# Side-chain changes in a minibinder against a Peronosporaceae polyprotein

The target is a polyprotein from the Peronosporaceae, a family of oomycetes, and the sequence used may represent a single domain.

Target sequence: MTPRLHEFKMDAGTAMAKHLNAFDELVVGIQKLGEPVDEARQLVVLLNSLPAEYELISSIIENAKDITLTEVKEKLLKECERL

The starting design is a helical minibinder of 75 residues: SERLRSLQQQLRPGTGFFEAMKQSLDDELRSLRRSGASGSAVDRVRAKRDALIANYERKAADLRRRIREEERALA

Predicted complex (target, then binder):
Amino acid sequence: MTPRLHEFKMDAGTAMAKHLNAFDELVVGIQKLGEPVDEARQLVVLLNSLPAEYELISSIIENAKDITLTEVKEKLLKECERL
Amino acid sequence: SERLRSLQQQLRPGTGFFEAMKQSLDDELRSLRRSGASGSAVDRVRAKRDALIANYERKAADLRRRIREEERALA
């Protein structure tokens, strides 16, 4: 049973690059079990995994039209690495 | 105060993220105009930019209000 997507959370003090790698590994693992996870669901899970410090950033992303998961990951890495 | 620091730690990085998003849209607008793109294509990107600004301004204003409240509580 793999109900773990909605439970995926960023560990305190974890670098964003490490968090994104862990997210990618989780998604790949679920897909290897035969469960497709579309981009929209991946984005929701990723944003929900972020702690309170990212609340404004998450709101900006949630309200952006046509932003892709790739763009979100790139901007998180570029702008949030110092958090 | 930990609460005050937490609010400031949302606002500062969020403002940087907003500026990066806005810059990308401004660059796209510049590129479209330089290439002679249609008015509707320019209007679409301009609408995305305006929505981004409006959302950021609402959220940042709320955070600034909460920061002022915390500062007054510590005075």
């Amino acid at each position: 049973m793999t109900p773990r997507l909605h439970e995926f959370k960023m560990d305190a003090g974890t670098a964003m690059a490490k968090h994104l790698n862990a997210f990618d590994e989780l998604v790949v693992g679920i897909q290897k079990l035969g469960e497709p996870v579309d981009e929209a669901r991946q984005l929701v899970v990723l944003l929900n995994s972020l702690p309170a410090e990212y609340e404004l950033i998450s709101s900006i992303i949630e309200n952006a039209k046509d932003i892709t998961l790739t763009e979100v990951k790139e901007k998180l890495l570029k702008e949030c690495e110092r958090l | 105060s930990e609460r005050l620091r937490s609010l400031q730690q949302q606002l500062r990085p969020g403002t940087g993220f907003f500026e990066a998003m806005k810059q990308s849209l401004d660059d796209e607008l510049r590129s479209l105009r330089r290439s002679g793109a249609s008015g509707s294509a320019v209007d679409r990107v301009r609408a995305k930019r305006d929505a981004l600004i409006a959302n950021y301004e609402r959220k940042a204003a709320d955070l600034r209000r909460r920061i002022r409240e915390e500062e007054r509580a510590l005075a």

The site on the target is mostly helical. Leu56, Ile57, Ile60, Ile61, Ile67 and Leu76 supply nonpolar surface, while Glu53, Ser59, Asn63, Asp66, Glu71, Lys75 and Glu79 offer polar and charged groups. All structures and binding effects described here come from computational prediction, not from measurement. Each variant is built on and compared with the template, the best design up to that point.

## Gln9→Lys

Predicted binding is weaker with Gln9→Lys. Like the glutamine, the lysine in the binder's first helix only grazes target Glu53, forming no salt bridge despite its opposite charge. Binder Leu63 also loses contact with target Leu56, although the contacts offer no clear cause for the decline.

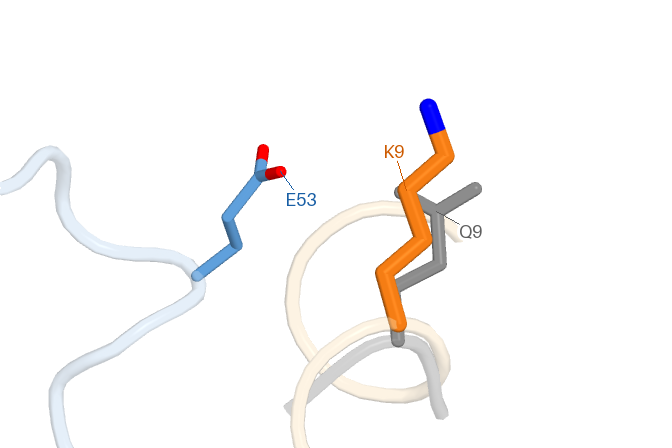
Gln9→Lys near target Glu53, with the old side chain in gray, the new one in orange and target residues in blue. Here and below, any dashes link polar atoms that lie close in one sampled model; the description keeps to bonds found in a majority of the models.

## Gly14→Phe

Gly14→Phe ranks far lower. The glycine, in the first helix, lies just within reach of target Leu56, Ile57 and Ile60. With phenylalanine the complex cannot be modelled reliably, possibly because the helix sits too close to the target to admit a ring.

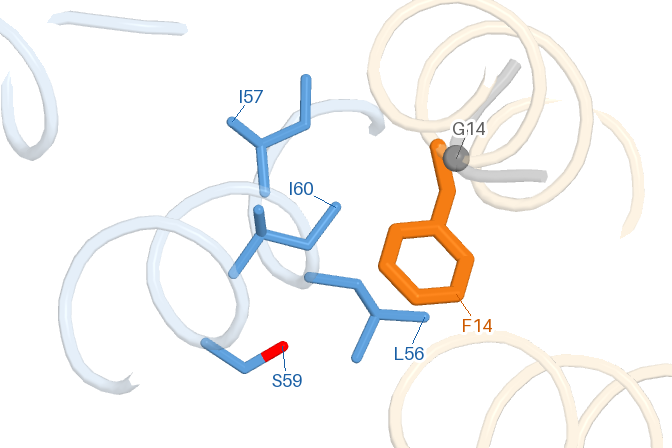
Gly14→Phe with target Leu56, Ile57, Ser59 and Ile60.

## Gln9→Met/Leu52→Phe

Gln9→Met/Leu52→Phe leaves predicted binding about the same. Met9 rests against target Glu53, and Phe52, in the second helix, extends a marginal contact with Ile60 into packing against Ile60 and Ile67. Binder Phe17 meanwhile loses target Ile60 and Glu79, so gains and losses may cancel.

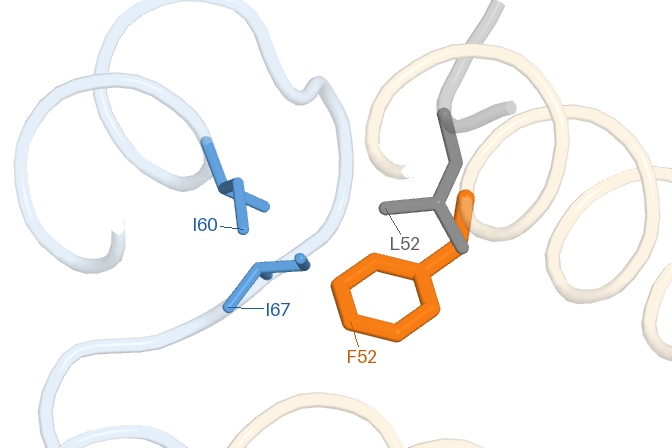
Leu52→Phe with target Ile60 and Ile67.

## Phe18→Leu

Phe18→Leu is strongly disfavored by the calculation and yields no dependable binding arrangement. Phe18 only brushes target Ile60, so direct contact does not explain the result. The ring may instead support the binder's own fold.

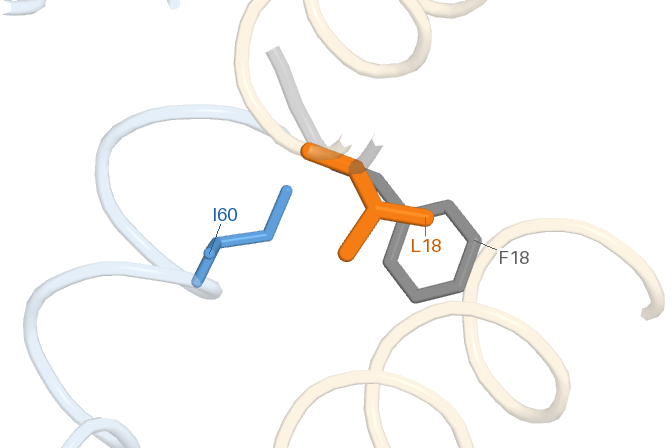
Phe18→Leu with target Ile60.

## Pro13→Leu

Pro13→Leu is predicted to boost binding. Proline contacts only target Leu83, whereas leucine also reaches Glu53 and Tyr54. Binder Gln10 gains a hydrogen bond to the backbone of target Leu56, while Phe17 loses Glu79. The longer nonpolar side chain probably fills this edge of the site better, and removing proline may also ease the first helix. This variant becomes the template.

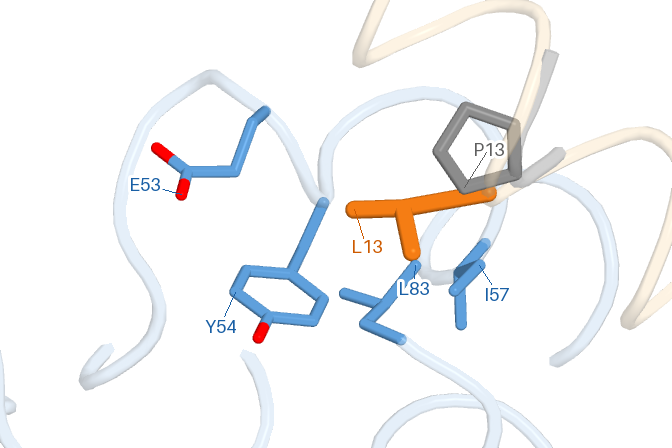
Pro13→Leu with target Glu53, Tyr54, Ile57 and Leu83.

## Ala51→Asn

The predicted effect of Ala51→Asn is neutral. Alanine, in the second helix, scarcely reaches target Asn63, while asparagine hydrogen-bonds to the backbone of target Lys65. However, binder Lys48 trades its salt bridge with target Asp66 for packing and a backbone hydrogen bond, and Gln10 loses its hydrogen bond. The template is unchanged.

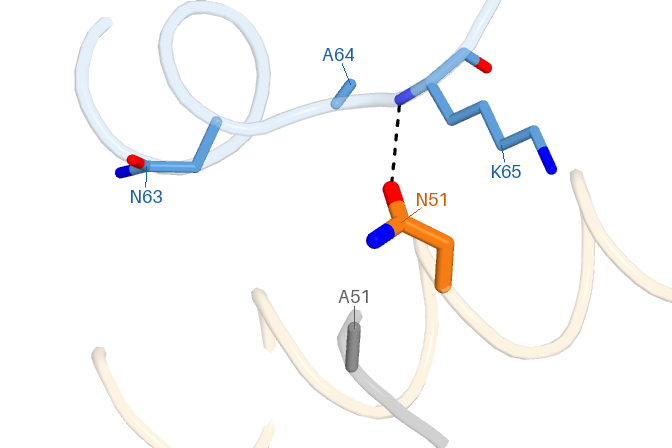
Ala51→Asn with target Asn63, Ala64 and Lys65.

## Leu11→Phe/Lys48→Tyr

Leu11→Phe/Lys48→Tyr ranks lower. Position 11 stays at the fringe of target Leu56. Tyr48 lies against target Ala64 and Asp66 and hydrogen-bonds to the Asp66 backbone, but cannot form the lysine's salt bridge. Losing the charge may matter, though this variant does not separate the two changes.

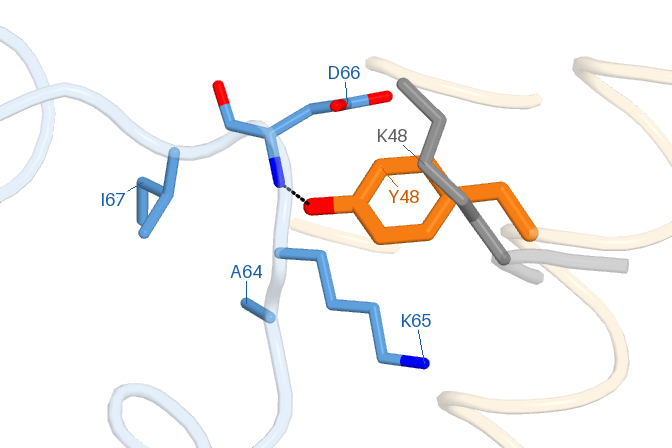
Lys48→Tyr with target Ala64, Lys65, Asp66 and Ile67.

## Met21→Tyr

With Met21→Tyr, the predicted effect is negative. Tyrosine keeps the methionine's contacts with target Ile67 and Lys75 and adds Ala64, but neighboring binder Phe17 loses target Leu76. A rigid ring may fit this part of the first helix less well than a flexible chain.

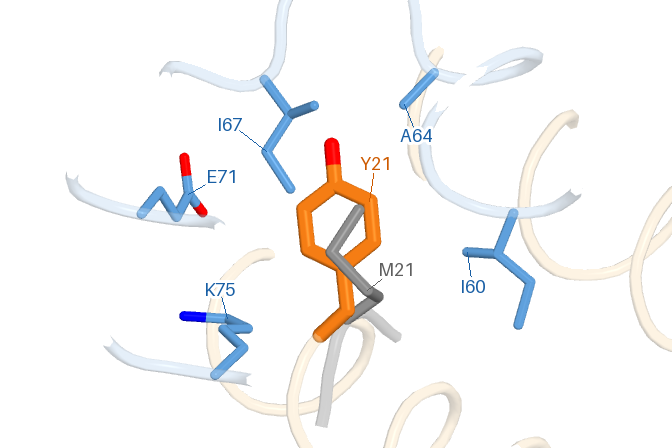
Met21→Tyr with target Ile60, Ala64, Ile67, Glu71 and Lys75.

## Gly16→Arg

Gly16→Arg ranks level with the template. Glycine hardly contacts target Glu79, and arginine hydrogen-bonds to that residue's backbone without pairing with its carboxylate. Such a bond, if exposed to water, would be expected to add little.

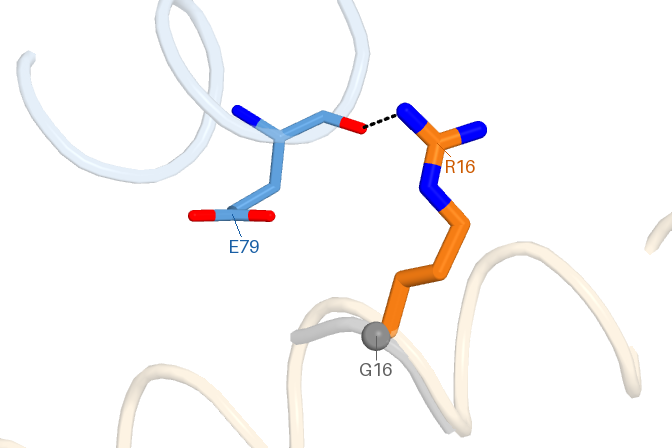
Gly16→Arg with target Glu79.

## Met21→Gln

Predicted binding is essentially unchanged by Met21→Gln. Glutamine gives up target Ile67 but stays against Lys75 and hydrogen-bonds to it, while binder Ser24 loses its own bond to that lysine. Together with the tyrosine result, this suggests that shape matters more than polarity at position 21.

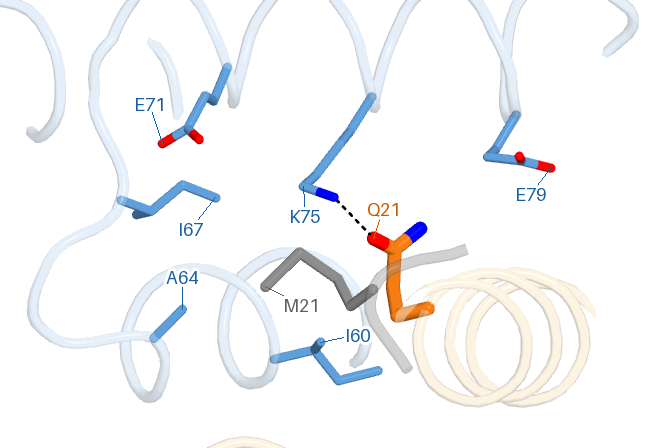
Met21→Gln with target Ile60, Ala64, Ile67, Glu71, Lys75 and Glu79.

## Ser24→Glu/Leu52→Trp

Ser24→Glu/Leu52→Trp is predicted to diminish binding sharply. Glu24 replaces the serine's hydrogen bond to target Lys75 with a salt bridge, but also approaches the like-charged Glu71. Trp52 covers target Ile60, Ala64 and Ile67, where leucine made only slight contact, and binder Phe17 loses Ile60 and Leu76. Charge repulsion, crowding or both could be responsible.

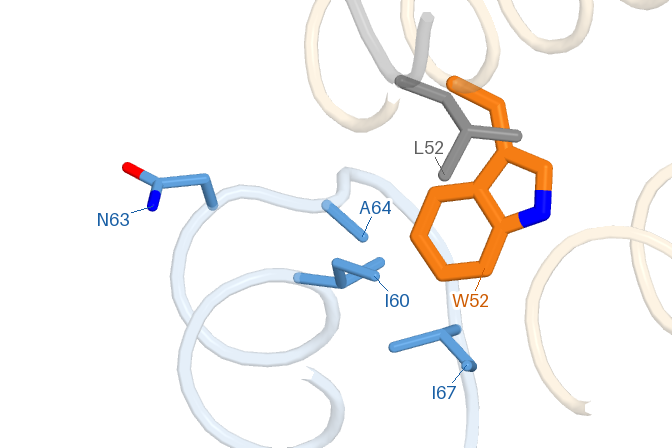
Leu52→Trp with target Ile60, Asn63, Ala64 and Ile67.

## Ala20→Asn/Asn55→His

Predicted binding is stronger with Ala20→Asn/Asn55→His. Ala20 rested on target Glu79, whereas Asn20 lies along Lys75 and hydrogen-bonds to it. In the second helix, His55 keeps the asparagine's hydrogen bond to target Ser59 and its contact with Asn63, adding a bond to the Ser59 backbone and packing against Ser59 and Ile60. Binder Phe17 loses target Leu76.

Both new side chains combine hydrogen bonding with close packing, which plausibly suits the polar rim of the site, but neither can be credited alone. Both join Leu13 in the new template.

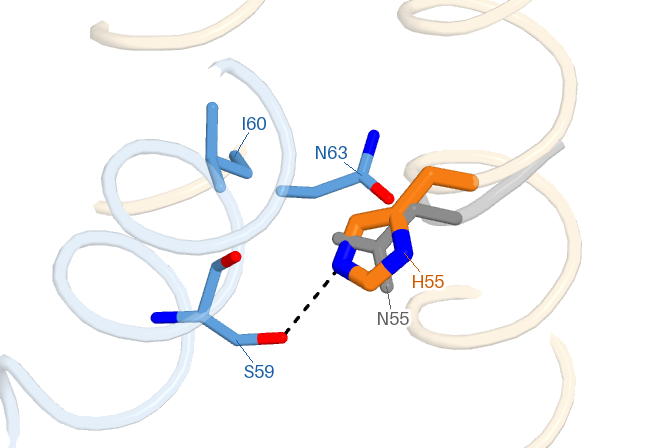
Asn55→His with target Ser59, Ile60 and Asn63.

## Tyr56→Leu

The calculation disfavors Tyr56→Leu. Either side chain at this second-helix position lies against target Leu56, so the contacts alone do not account for the difference. The broader aromatic ring may cover that leucine more fully.

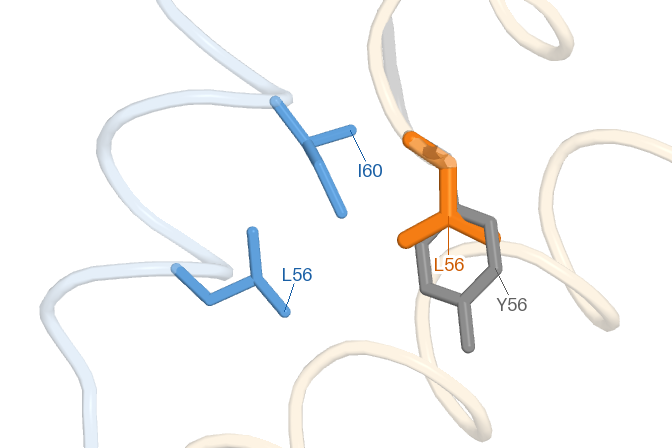
Tyr56→Leu with target Leu56 and Ile60.

## Arg12→Lys/Ser24→Thr

Arg12→Lys/Ser24→Thr has no appreciable predicted effect. Arg12 has no stable target contact, and lysine only skims Glu79 and Leu83. Thr24 retains the hydroxyl group and its hydrogen bond to target Lys75. Neither change is carried forward.

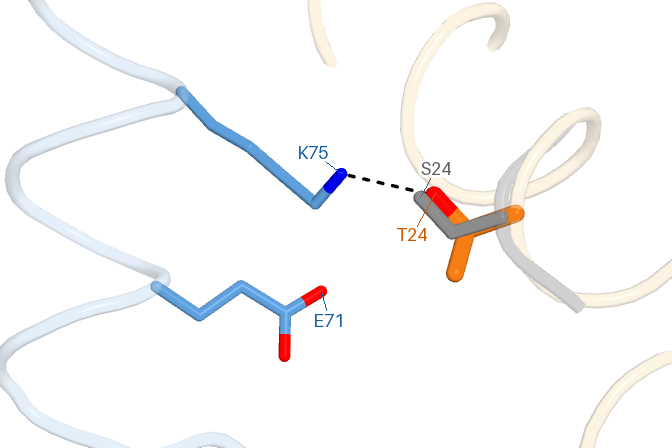
Ser24→Thr with target Glu71 and Lys75.

## Phe17→Asn

Predicted binding is much weaker with Phe17→Asn. The phenylalanine sits among target Ile57, Ile60, Ile61 and Lys75. Asparagine keeps only Ile57 of these and turns to Glu79, with a hydrogen bond involving the backbone. Binder Asn20 and Ser24 also lose their bonds to target Lys75. A small polar side chain probably leaves this nonpolar patch poorly covered.

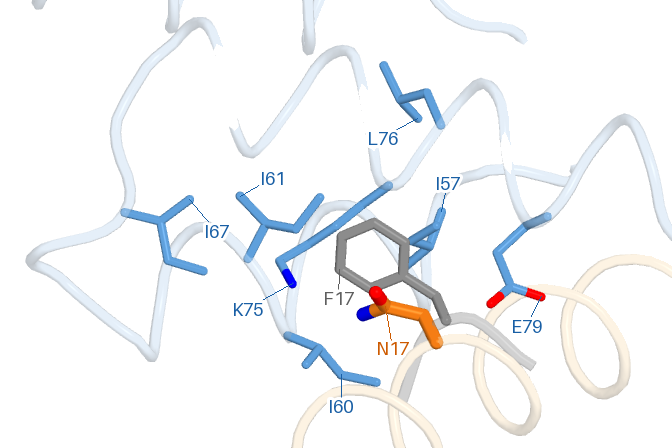
Phe17→Asn with target Ile57, Ile60, Ile61, Ile67, Lys75, Leu76 and Glu79.

## Leu11→Phe

On its own, Leu11→Phe ranks about the same as the template. The faint contact of position 11 with target Leu56 disappears, as does that residue's packing with binder Leu63. This tolerance points to Lys48→Tyr as the likelier cause of the earlier paired decline, although the template has since changed.

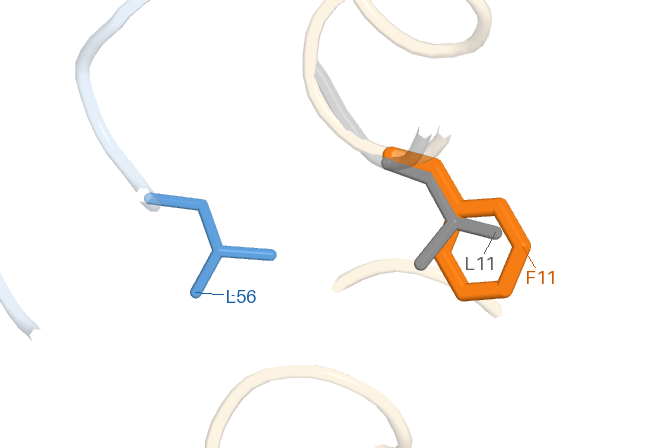
Leu11→Phe with target Leu56.

## Leu11→Ala/Phe17→Thr

The predicted effect of Leu11→Ala/Phe17→Thr is strongly negative. Ala11 remains marginal to target Leu56, while Thr17 reaches only Ile57. Binder Met21 loses target Ile67, and Ser24 its bond to Lys75. The resemblance to Phe17→Asn implicates the missing ring, though a contribution from Ala11 is not excluded.

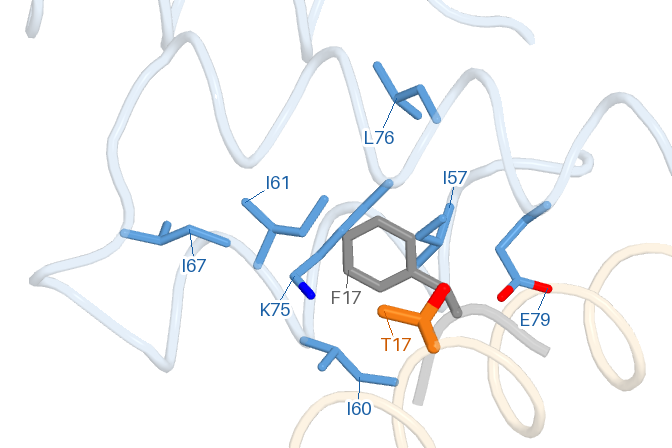
Phe17→Thr with target Ile57, Ile60, Ile61, Ile67, Lys75, Leu76 and Glu79.

## Gly14→Leu

Gly14→Leu ranks far below the template. Leucine presses against target Leu56 and Ile60, which glycine only approached, but binder Gln9 loses Glu53, and Gln10 loses Glu55 and its hydrogen bond to the Leu56 backbone. As with phenylalanine, added bulk appears to obstruct the close approach of the first helix.

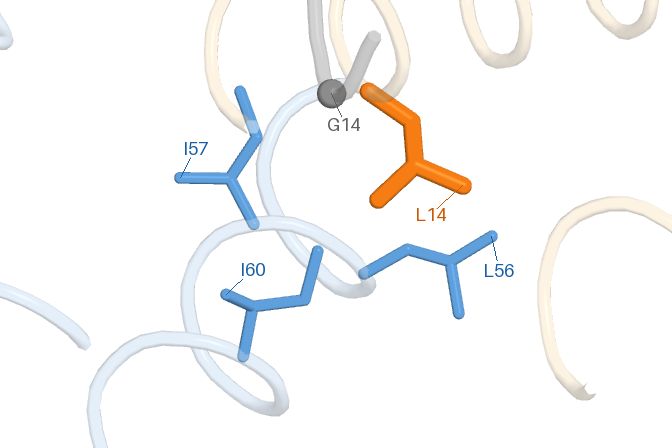
Gly14→Leu with target Leu56, Ile57 and Ile60.

## The final design

The best design carries Pro13→Leu/Ala20→Asn/Asn55→His. It ranks far higher than the starting design, and its interface is predicted with confidence.

Final sequence: SERLRSLQQQLRLGTGFFENMKQSLDDELRSLRRSGASGSAVDRVRAKRDALIAHYERKAADLRRRIREEERALA

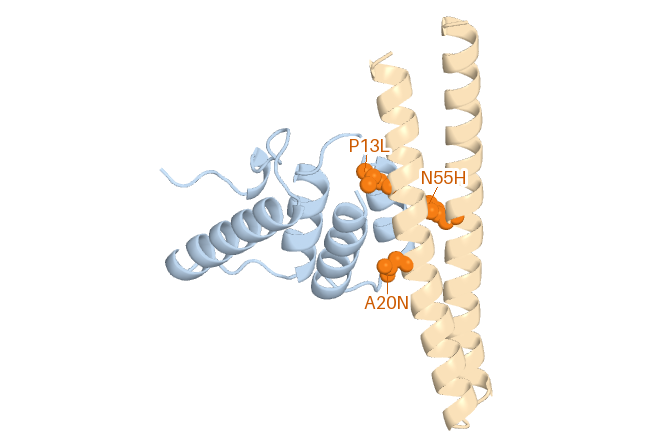
The final complex, with the target in pale blue, the binder in pale orange and side chains that differ from the start as orange spheres.

## What the predictions favor

The predictions favor a large nonpolar side chain at binder position 17, where phenylalanine meets target Ile57, Ile60 and Ile61, and glycine at position 14 beside it. Leucine is preferred to proline at 13, reaching target Glu53, Tyr54 and Leu83. Aromatic residues outperform leucine at 56, against target Leu56, and at 18, despite little direct contact there.

Around this core, the calculation favors neutral hydrogen-bonding groups: binder Asn20 toward target Lys75 and His55 toward Ser59, supported only as a pair, with serine or threonine at 24. Position 21 accepts flexible methionine or glutamine, and Lys48 is probably best kept opposite target Asp66.

Changes to avoid are bulk at 14, small polar residues at 17, tyrosine at 21, lysine at 9, and the combination of Glu24 with Trp52. Extra contacts alone do not ensure stronger predicted binding, particularly when they displace existing ones.